The binder covers a largely helical surface of monomethylamine corrinoid protein 2 (mtmC2) from Methanosarcina mazei, where methionine, leucine, proline and phenylalanine side chains lie beside charged residues and loops.

Target: MTNTEIFNKLTNAIVTQDIAGCAKLTQEALDAGISPLDIITKGLSPGMKIIGDKFEAAEIFLPQIMMSGKAMSSAMEILTPELEKTKVEGEEGTGLAITFVAEGDIHDIGHRLVTTMLGANGFDILDLGVDVLNETVIEEAAKRKGQKIILVGSALMTTSMLGQKDLMDRLREENLRDSVKCMFGGAPVSDKWIDEIGADATAENAAEAAKVALNVMK

Starting antibody Fv: VH: QVQLVESGGGVVQPGRSLRLSCAASGFTFSRYGMHWVRQAPGKGLEWVAVISFHGSYKYSVDSVKGRFTISRDNSKNTLFLQMNSLRAEDTAVYYCARYDLYSGYFDSWGQGTTVTVSS VL: QSVLTQPPSVSAAPGQKVTISCSGSSSNIGKNYVYWYQQLPGTAPKLLIYDNNKRPSGIPDRFSGSKSGTSTTLGITGLQTGDEADYYCGAWDSSLSAWVFGGGTKLTVL

In silico complex, binder last:
């Protein structure tokens, strides 16, 4: 089976909630020498993007997107140990990372991995989870004004990206924008979008996210 | 020690309403999807409804859709089920259940509260 | 009529072993992980087996799960009188978009 065929099957397993098939294909991809990051970015994440688009279009509902999340989770149980073998040493004392998936998104594509990589690179972690209201993010940042903070948000769906702009606007309104660094990622997020909303950075994958976050916090 | 405690059950006539509550403790409530599962007398388990971590998304099975509404108040660690237009077939013990999105199963259940719908 | 099919009852003597079967379809057990629950008389269900064959902390290894095709089996060895309960299999059904359960199997320890 070619790498492209494996990626397409992984994508389809996510989209069809084939949990056992997704786990099996993930192991087969590792056995074929495909890197864990490639499995995530080329196979699994495109599937979650498709599911997010279908949910946004009301073609599927909460249970289907949750079970696609379970398929993703099953794959991540296999991949996380392999990613930990390849990560570079972490440094302590770099600040607090507040990690979250935006309101309107109920799956954490890459979120748990990004959170793990940030912790391994020396960040203290406050993991807010998924479907997180902007009000919650602002409250947690305001409680810790004066601390060295990076907000790390993810989006699966285009409509949840609009919440990133709202968050940046509210941070400015609350006089918190200069108190925090802001990094956003996820399949729909681009460098152009980051510039447009006035955030600090984006990254294409979890390993790069940790490196970019360290650089931003210097 | 996860605890889930249901309340608000009772005996009601068909067409009436009840509101069930589930008080949660021993875990970070806002980090879990929550479900209602019911068990009619002498019968098996029937899944009823689910709500997302912060309540932005909800889903109920067809047999109760339009009549039952699941909701939550994360500031009070409480899950709710508003049951309107109750029918005899809604007679059951109602359990709230904690669901871990990543594990994909119901890992903790309450003791249940009994709803009886009879004339 | 339950979506998943279990025998209504099984029995065995203390110390013996028993298996409880559960049959489904390609849209539930065939695609998805299987879960087993124990329900002691008058109590809430308790998770025994998750993801086909894994045990939560605190569940002794005399409880086991397996899955083949569209069927699953709960195995209990070293039966104790305290194992007398109803046992349910459960799975997500991708066609129904619902969690589905078996009708339950009453285990009697004689």
């Amino acid at each position: 089976m070619t790498n492209t065929e494996i990626f397409n099957k992984l994508t389809n397993a996510i989209v069809t909630q084939d949990i056992a098939g997704c786990a099996k294909l993930t192991q087969e991809a590792l056995d074929a020498g495909i890197s864990p990051l490639d499995i995530i970015t080329k196979g699994l994440s495109p599937g979650m993007k498709i599911i997010g688009d279908k949910f946004e279009a009301a073609e599927i509902f909460l249970p289907q997107i949750m079970m696609s999340g379970k398929a993703m989770s099953s794959a991540m149980e296999i991949l996380t140990p392999e990613l930990e073998k390849t990560k570079v040493e972490g440094e302590e004392g770099t600040g607090l990372a507040i990690t979250f998936v935006a309101e309107g998104d109920i799956h954490d594509i890459g979120h748990r991995l990004v959170t793990t990589m940030l912790g391994a690179n020396g960040f203290d972690i406050l993991d807010l989870g998924v479907d997180v209201l902007n009000e919650t993010v602002i409250e947690e940042a305001a409680k810790r004004k004066g601390q060295k903070i990076i907000l790390v948000g993810s989006a699966l769906m285009t409509t949840s990206m609009l919440g990133q702009k709202d968050l940046m606007d509210r941070l400015r309104e609350e006089n918190l924008r200069d108190s925090v660094k802001c990094m956003f990622g996820g399949a729909p997020v681009s460098d152009k979008w980051i510039d447009e909303i006035g955030a600090d950075a984006t990254a294409e994958n979890a390993a790069e996210a940790a490196k970019v976050a360290l650089n931003v916090m210097k | 020690q996860v605890q889930l405690v249901e309340s608000g059950g009772g005996v009601v006539q068909p067409g009436r309403s009840l509101r069930l509550s589930c008080a949660a403790s021993g875990f970070t409530f806002s980090r879990y999807g929550m479900h209602w599962v019911r068990q009619a007398p002498g019968k098996g388990l029937e899944w009823v409804a689910v709500i997302s971590f912060h309540g932005s998304y909800k889903y109920s099975v067809d047999s109760v859709k339009g009549r039952f509404t699941i909701s939550r108040d994360n500031s009070k660690n409480t899950l709710f089920l508003q049951m309107n237009s109750l029918r005899a077939e809604d007679t059951a013990v109602y359990y709230c259940a904690r669901y871990d999105l990543y594990s994909g199963y119901f890992d903790s259940w309450g003791q249940g509260t009994t709803v009886t719908v009879s004339s | 009529q339950s979506v998943l099919t279990q025998p209504p009852s099984v029995s065995a003597a203390p110390g013996q072993k028993v298996t409880i079967s559960c049959s489904g379809s390609s849209s539930n057990i065939g695609k998805n992980y299987v879960y087993w629950y124990q329900q002691l008389p008058g109590t809430a269900p308790k998770l025994l087996i998750y993801d086909n064959n894994k045990r939560p902390s605190g569940i002794p290894d005399r409880f086991s799960g397996s899955k083949s095709g569209t069927s699953t089996t709960l195995g209990i060895t070293g039966l104790q009188t305290g194992d007398e309960a109803d046992y349910y299999c459960g799975a997500w059904d991708s066609s129904l978009s619902a969690w589905v359960f078996g009708g339950g199997t009453k285990l009697t320890v004689l």

Numbering runs sequentially along each chain. All structures and effects are computed by a prediction model, not measured.

The first mutant combines heavy-chain Gly33 to Ala, Ser56 to Asp, Asp100 to Ser, Leu101 to Asp and Ser108 to Tyr. The predicted outcome for engagement of the target is an improvement. Ala33 grazes target Met66, while position 101 loses its contact with that methionine. Asp56 forms a backbone hydrogen bond with target Asp105, although both new aspartates sit near like charges. No single replacement can be credited, and all five are carried forward.

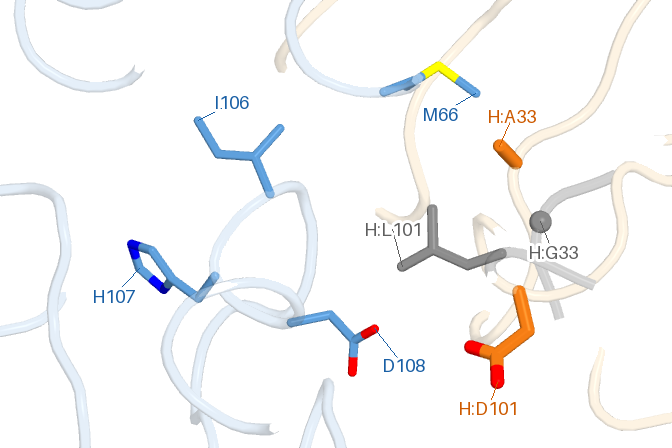
Heavy-chain Leu101 to Asp and Gly33 to Ala near target Met66 and Asp108, with old side chains gray, new ones orange and target residues blue. The close-ups each come from a single predicted structure, whose polar contacts are dashed; the discussion ignores those that don't recur across predictions.

With heavy-chain Ala33 to Gly, His54 to Ser and Tyr108 to His, the predicted affinity probably declines. Ser54 hydrogen-bonds to target Asp105 but lacks the histidine's contacts with target Glu103 and Asp131, and Gly33 no longer reaches target Met66. The smaller residues may leave space unfilled, and the mutant is dropped.

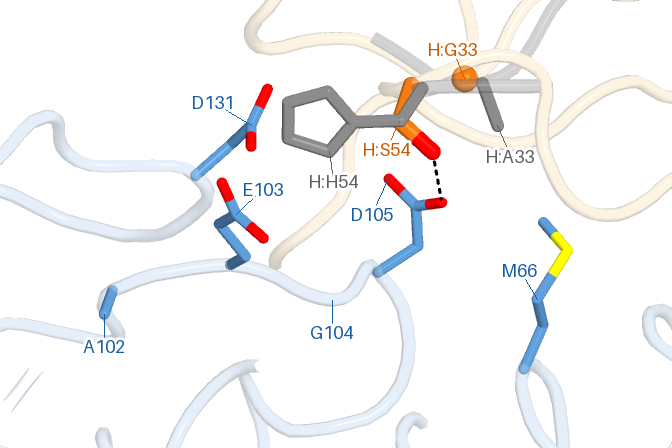
Heavy-chain His54 to Ser and Ala33 to Gly, with target Met66, Glu103, Asp105 and Asp131.

Think of light-chain Trp92 to Asp as a large downgrade to predicted binding. The tryptophan rests against target Pro63 and Met67, and without it the antibody cannot be placed reliably. A small, charged side chain is presumably a poor substitute for a broad ring on this nonpolar patch. Trp92 stays.

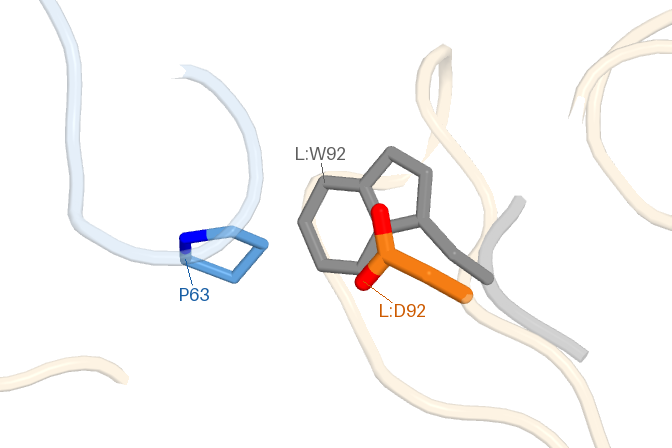
Light-chain Trp92 to Asp near target Pro63, with the old binder overlaid on the new pose.

The mutant with heavy-chain Arg31 to Ser and Phe53 to Tyr is predicted to bind about as tightly as the best design so far. Tyr53 keeps the contact with target Asp105 but loses target Val130. Hydrogen bonds gained at target Ile19 may offset others lost at target Asp105. Neither replacement is kept.

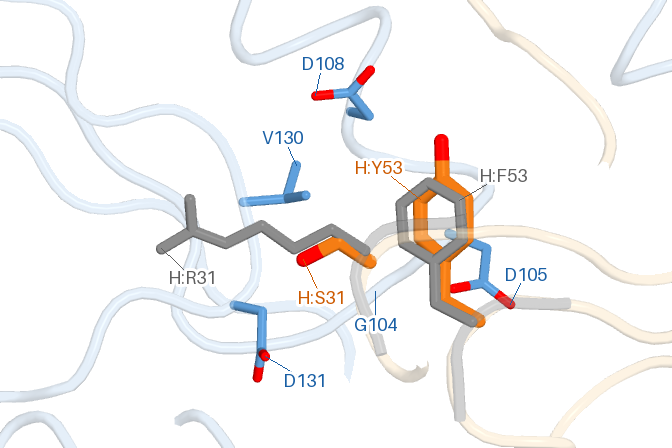
Heavy-chain Phe53 to Tyr and Arg31 to Ser, with target Asp105, Val130 and Asp131.

Heavy-chain Tyr105 to Ala is predicted to leave binding essentially unchanged. Neither residue touches the target consistently, so the ring appears dispensable, despite some shuffling of contacts elsewhere. The replacement is not adopted.

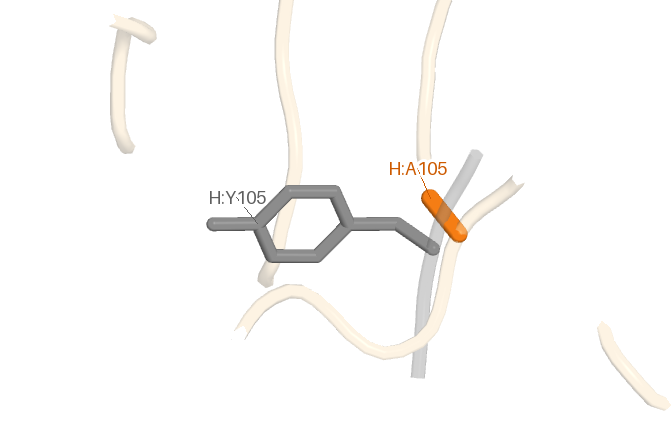
Heavy-chain Tyr105 to Ala, with no target residue close enough to draw.

The computed outcome of heavy-chain Ala33 to Val and Ser100 to Tyr, with light-chain Gly90 to Gln, is an improvement. Valine settles against target Met66, which alanine only brushes, and its branched hydrocarbon suits the flexible, nonpolar methionine. Tyr100 and Gln90 make no lasting target contact but could shape their loops, so the credit belongs to the set. This becomes the best design so far.

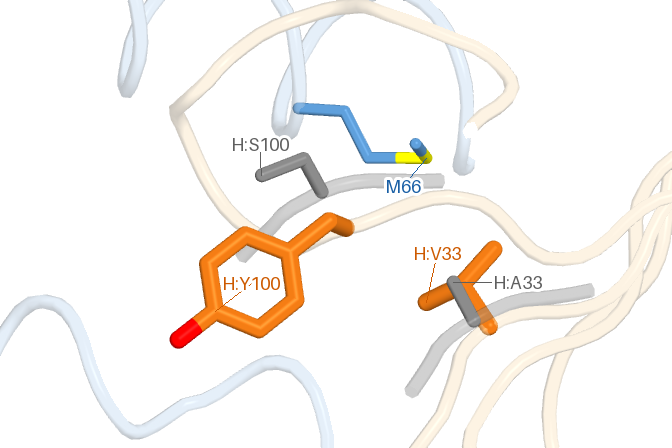
Heavy-chain Ala33 to Val and Ser100 to Tyr, with target Met66.

For heavy-chain Arg31 to Ser, Tyr105 to Ala and Tyr108 to Val, the modelled affinity holds steady. The arginine only skims target Val130, Asp131 and Val132, and neither tyrosine engages the target, so there is probably little to lose. The mutant is set aside.

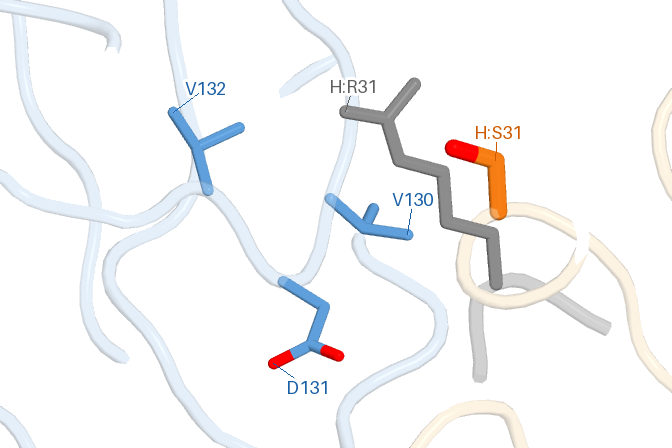
Heavy-chain Arg31 to Ser beside target Val130, Asp131 and Val132.

Taken together, heavy-chain His35 to Phe, Tyr99 to Met and Tyr102 to Lys, plus light-chain Lys31 to Leu, are a large downgrade to expected binding. Beforehand, Tyr99 and, faintly, His35 touch target Met66. Tyr102 lies against target Arg112, and Lys31 meets target Asp18 while pairing its backbone with target Ile19 and Ala20. Afterward, no dependable binding geometry emerges. A lysine near Arg112 might be repelled, but any of the four could be responsible, and all are discarded.

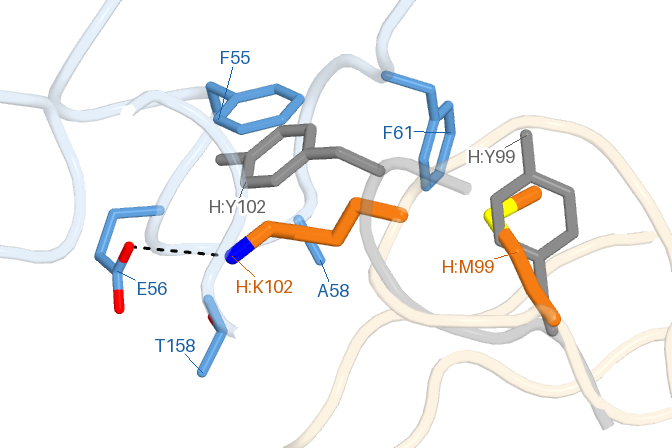
Heavy-chain Tyr102 to Lys and Tyr99 to Met, with the old binder overlaid on the new pose near target Phe55, Glu56 and Phe61.

With heavy-chain Asp56 to Ser, Gly104 to Ala, Tyr105 to Ala and Tyr108 to Val, the modelled complex is slightly tighter than that of the best design so far. Ser56 removes a negative charge beside target Asp105, and Ala104 adds a methyl group against target Lys70, although heavy-chain Ser103 loses its backbone hydrogen bond to that lysine. Positions 105 and 108 of the heavy chain remain out of contact. All four replacements are carried forward.

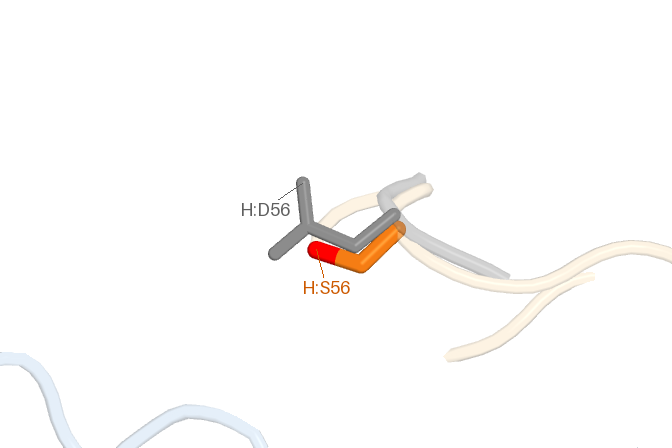
Heavy-chain Asp56 to Ser, with the old binder overlaid on the new pose and no target residue near enough to draw.

Light-chain Trp92 to Val and Trp99 to Leu are predicted to make a far poorer binder. Both tryptophans cover target Pro63 and Met67, and Trp99 also reaches target Met66. The smaller residues meet target Phe61 instead as the antibody shifts, and heavy-chain Val50 loses target Leu62 and Met66. Nonpolar character alone seems insufficient without the rings' size and shape, so the tryptophans stay.

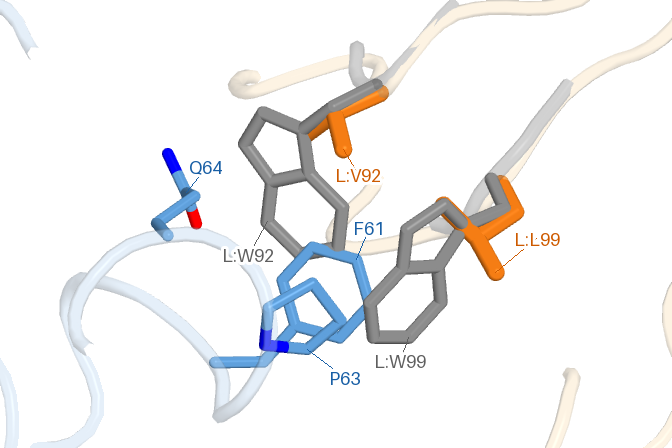
Light-chain Trp92 to Val and Trp99 to Leu near target Phe61, Pro63 and Gln64, with the old binder overlaid on the new pose.

The predicted outcome of heavy-chain Ala104 to Gly is no real change. This position's contact with target Lys70 disappears, which suggests that the methyl group alone does not explain the earlier slight gain. Ala104 is retained.

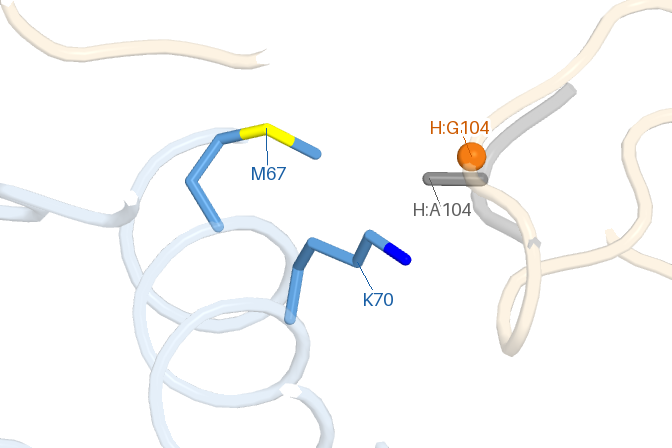
Heavy-chain Ala104 to Gly beside target Met67 and Lys70.

For heavy-chain Arg31 to Ser and Ser56 to Asp, the computed affinity stays level. Ser31 brushes target Val130 and Asp56 brushes target Gly104, contacts probably too marginal to matter. Position 56 thus seems to accept either residue, and neither replacement is kept.

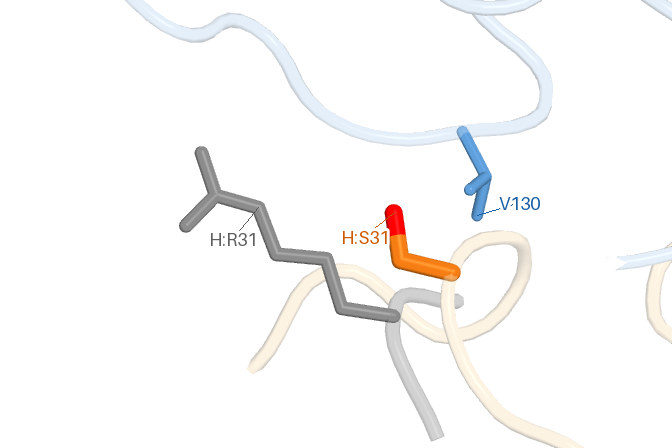
Heavy-chain Arg31 to Ser near target Val130.

Think of light-chain Ala91 to Ser as neutral for predicted binding. Although it neighbors light-chain Trp92, this position has no stable target contact with either side chain. Elsewhere, heavy-chain His54 trades target Asp131 for Ile106 without evident benefit. Ala91 stays.

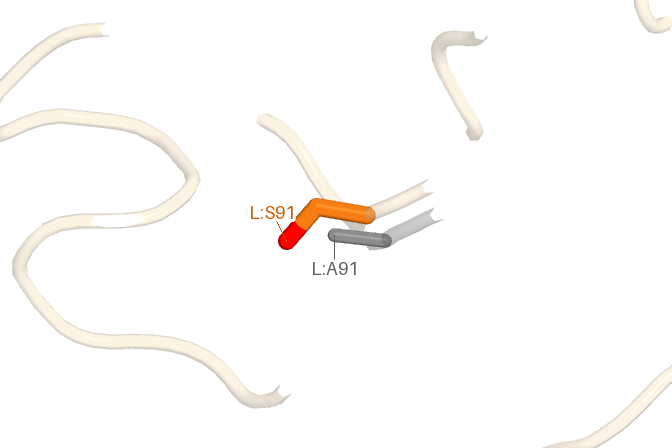
Light-chain Ala91 to Ser, with no target residue within drawing distance.

The mutant with heavy-chain Arg31 to Ser, Phe53 to Tyr and Ser56 to Asp is expected to bind about as tightly as the best design so far. Where phenylalanine meets only target Ile106, tyrosine spreads along Ile106 to Ile109 and hydrogen-bonds to target His107. Ser31 reaches target Val130, but heavy-chain Val33 loses target Met66, so gains and losses may cancel. The mutant is not adopted.

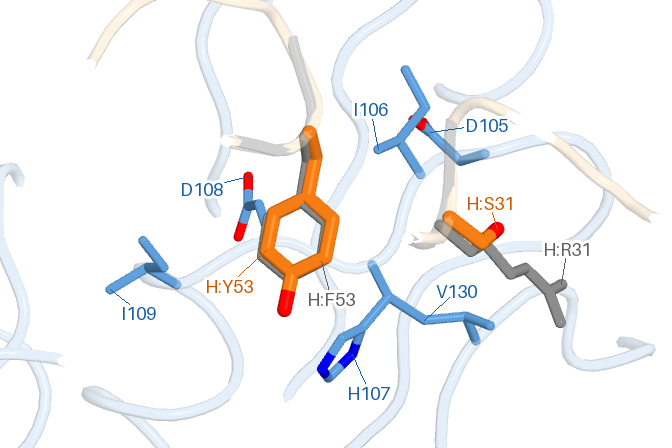
Heavy-chain Phe53 to Tyr and Arg31 to Ser near target Ile106, His107 and Val130, with the old binder overlaid on the new pose.

The best design overall is the ninth mutant. It differs from the start by heavy-chain Val33, Tyr100, Asp101, Ala104, Ala105 and Val108, and light-chain Gln90. It is predicted to bind far better than the starting antibody, with moderate confidence in the modelled interface.

Final design: VH: QVQLVESGGGVVQPGRSLRLSCAASGFTFSRYVMHWVRQAPGKGLEWVAVISFHGSYKYSVDSVKGRFTISRDNSKNTLFLQMNSLRAEDTAVYYCARYYDYSAAFDVWGQGTTVTVSS VL: QSVLTQPPSVSAAPGQKVTISCSGSSSNIGKNYVYWYQQLPGTAPKLLIYDNNKRPSGIPDRFSGSKSGTSTTLGITGLQTGDEADYYCQAWDSSLSAWVFGGGTKLTVL

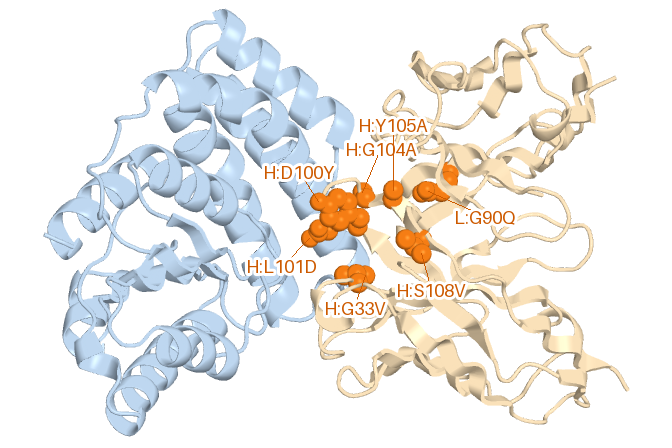
The final complex, with the target pale blue, the binder pale orange and side chains that differ from the start as orange spheres.

The predictions favor broad aromatic rings over target Pro63, Met66 and Met67, supplied by light-chain Trp92 and Trp99. The preferred design surrounds Met66 with the nonpolar surfaces of heavy-chain Val33, Val50 and Tyr99, and lays heavy-chain Tyr57 and Tyr59 against target Phe55 and Phe61. It also keeps heavy-chain Tyr102 against target Arg112, the backbone bonds of light-chain Lys31, and salt bridges from light-chain Asp51 and Lys54 to target Lys70 and Glu77, though none of these is tested alone.

Heavy-chain positions 31, 53, 56, 104 and 105 appear tolerant of the residues tried, and extra contacts there need not help. The predictions disfavor small or charged substitutes for the light-chain tryptophans, the combined change at heavy-chain 35, 99 and 102 and light-chain 31, and probably the set that shrinks heavy-chain 33 and 54.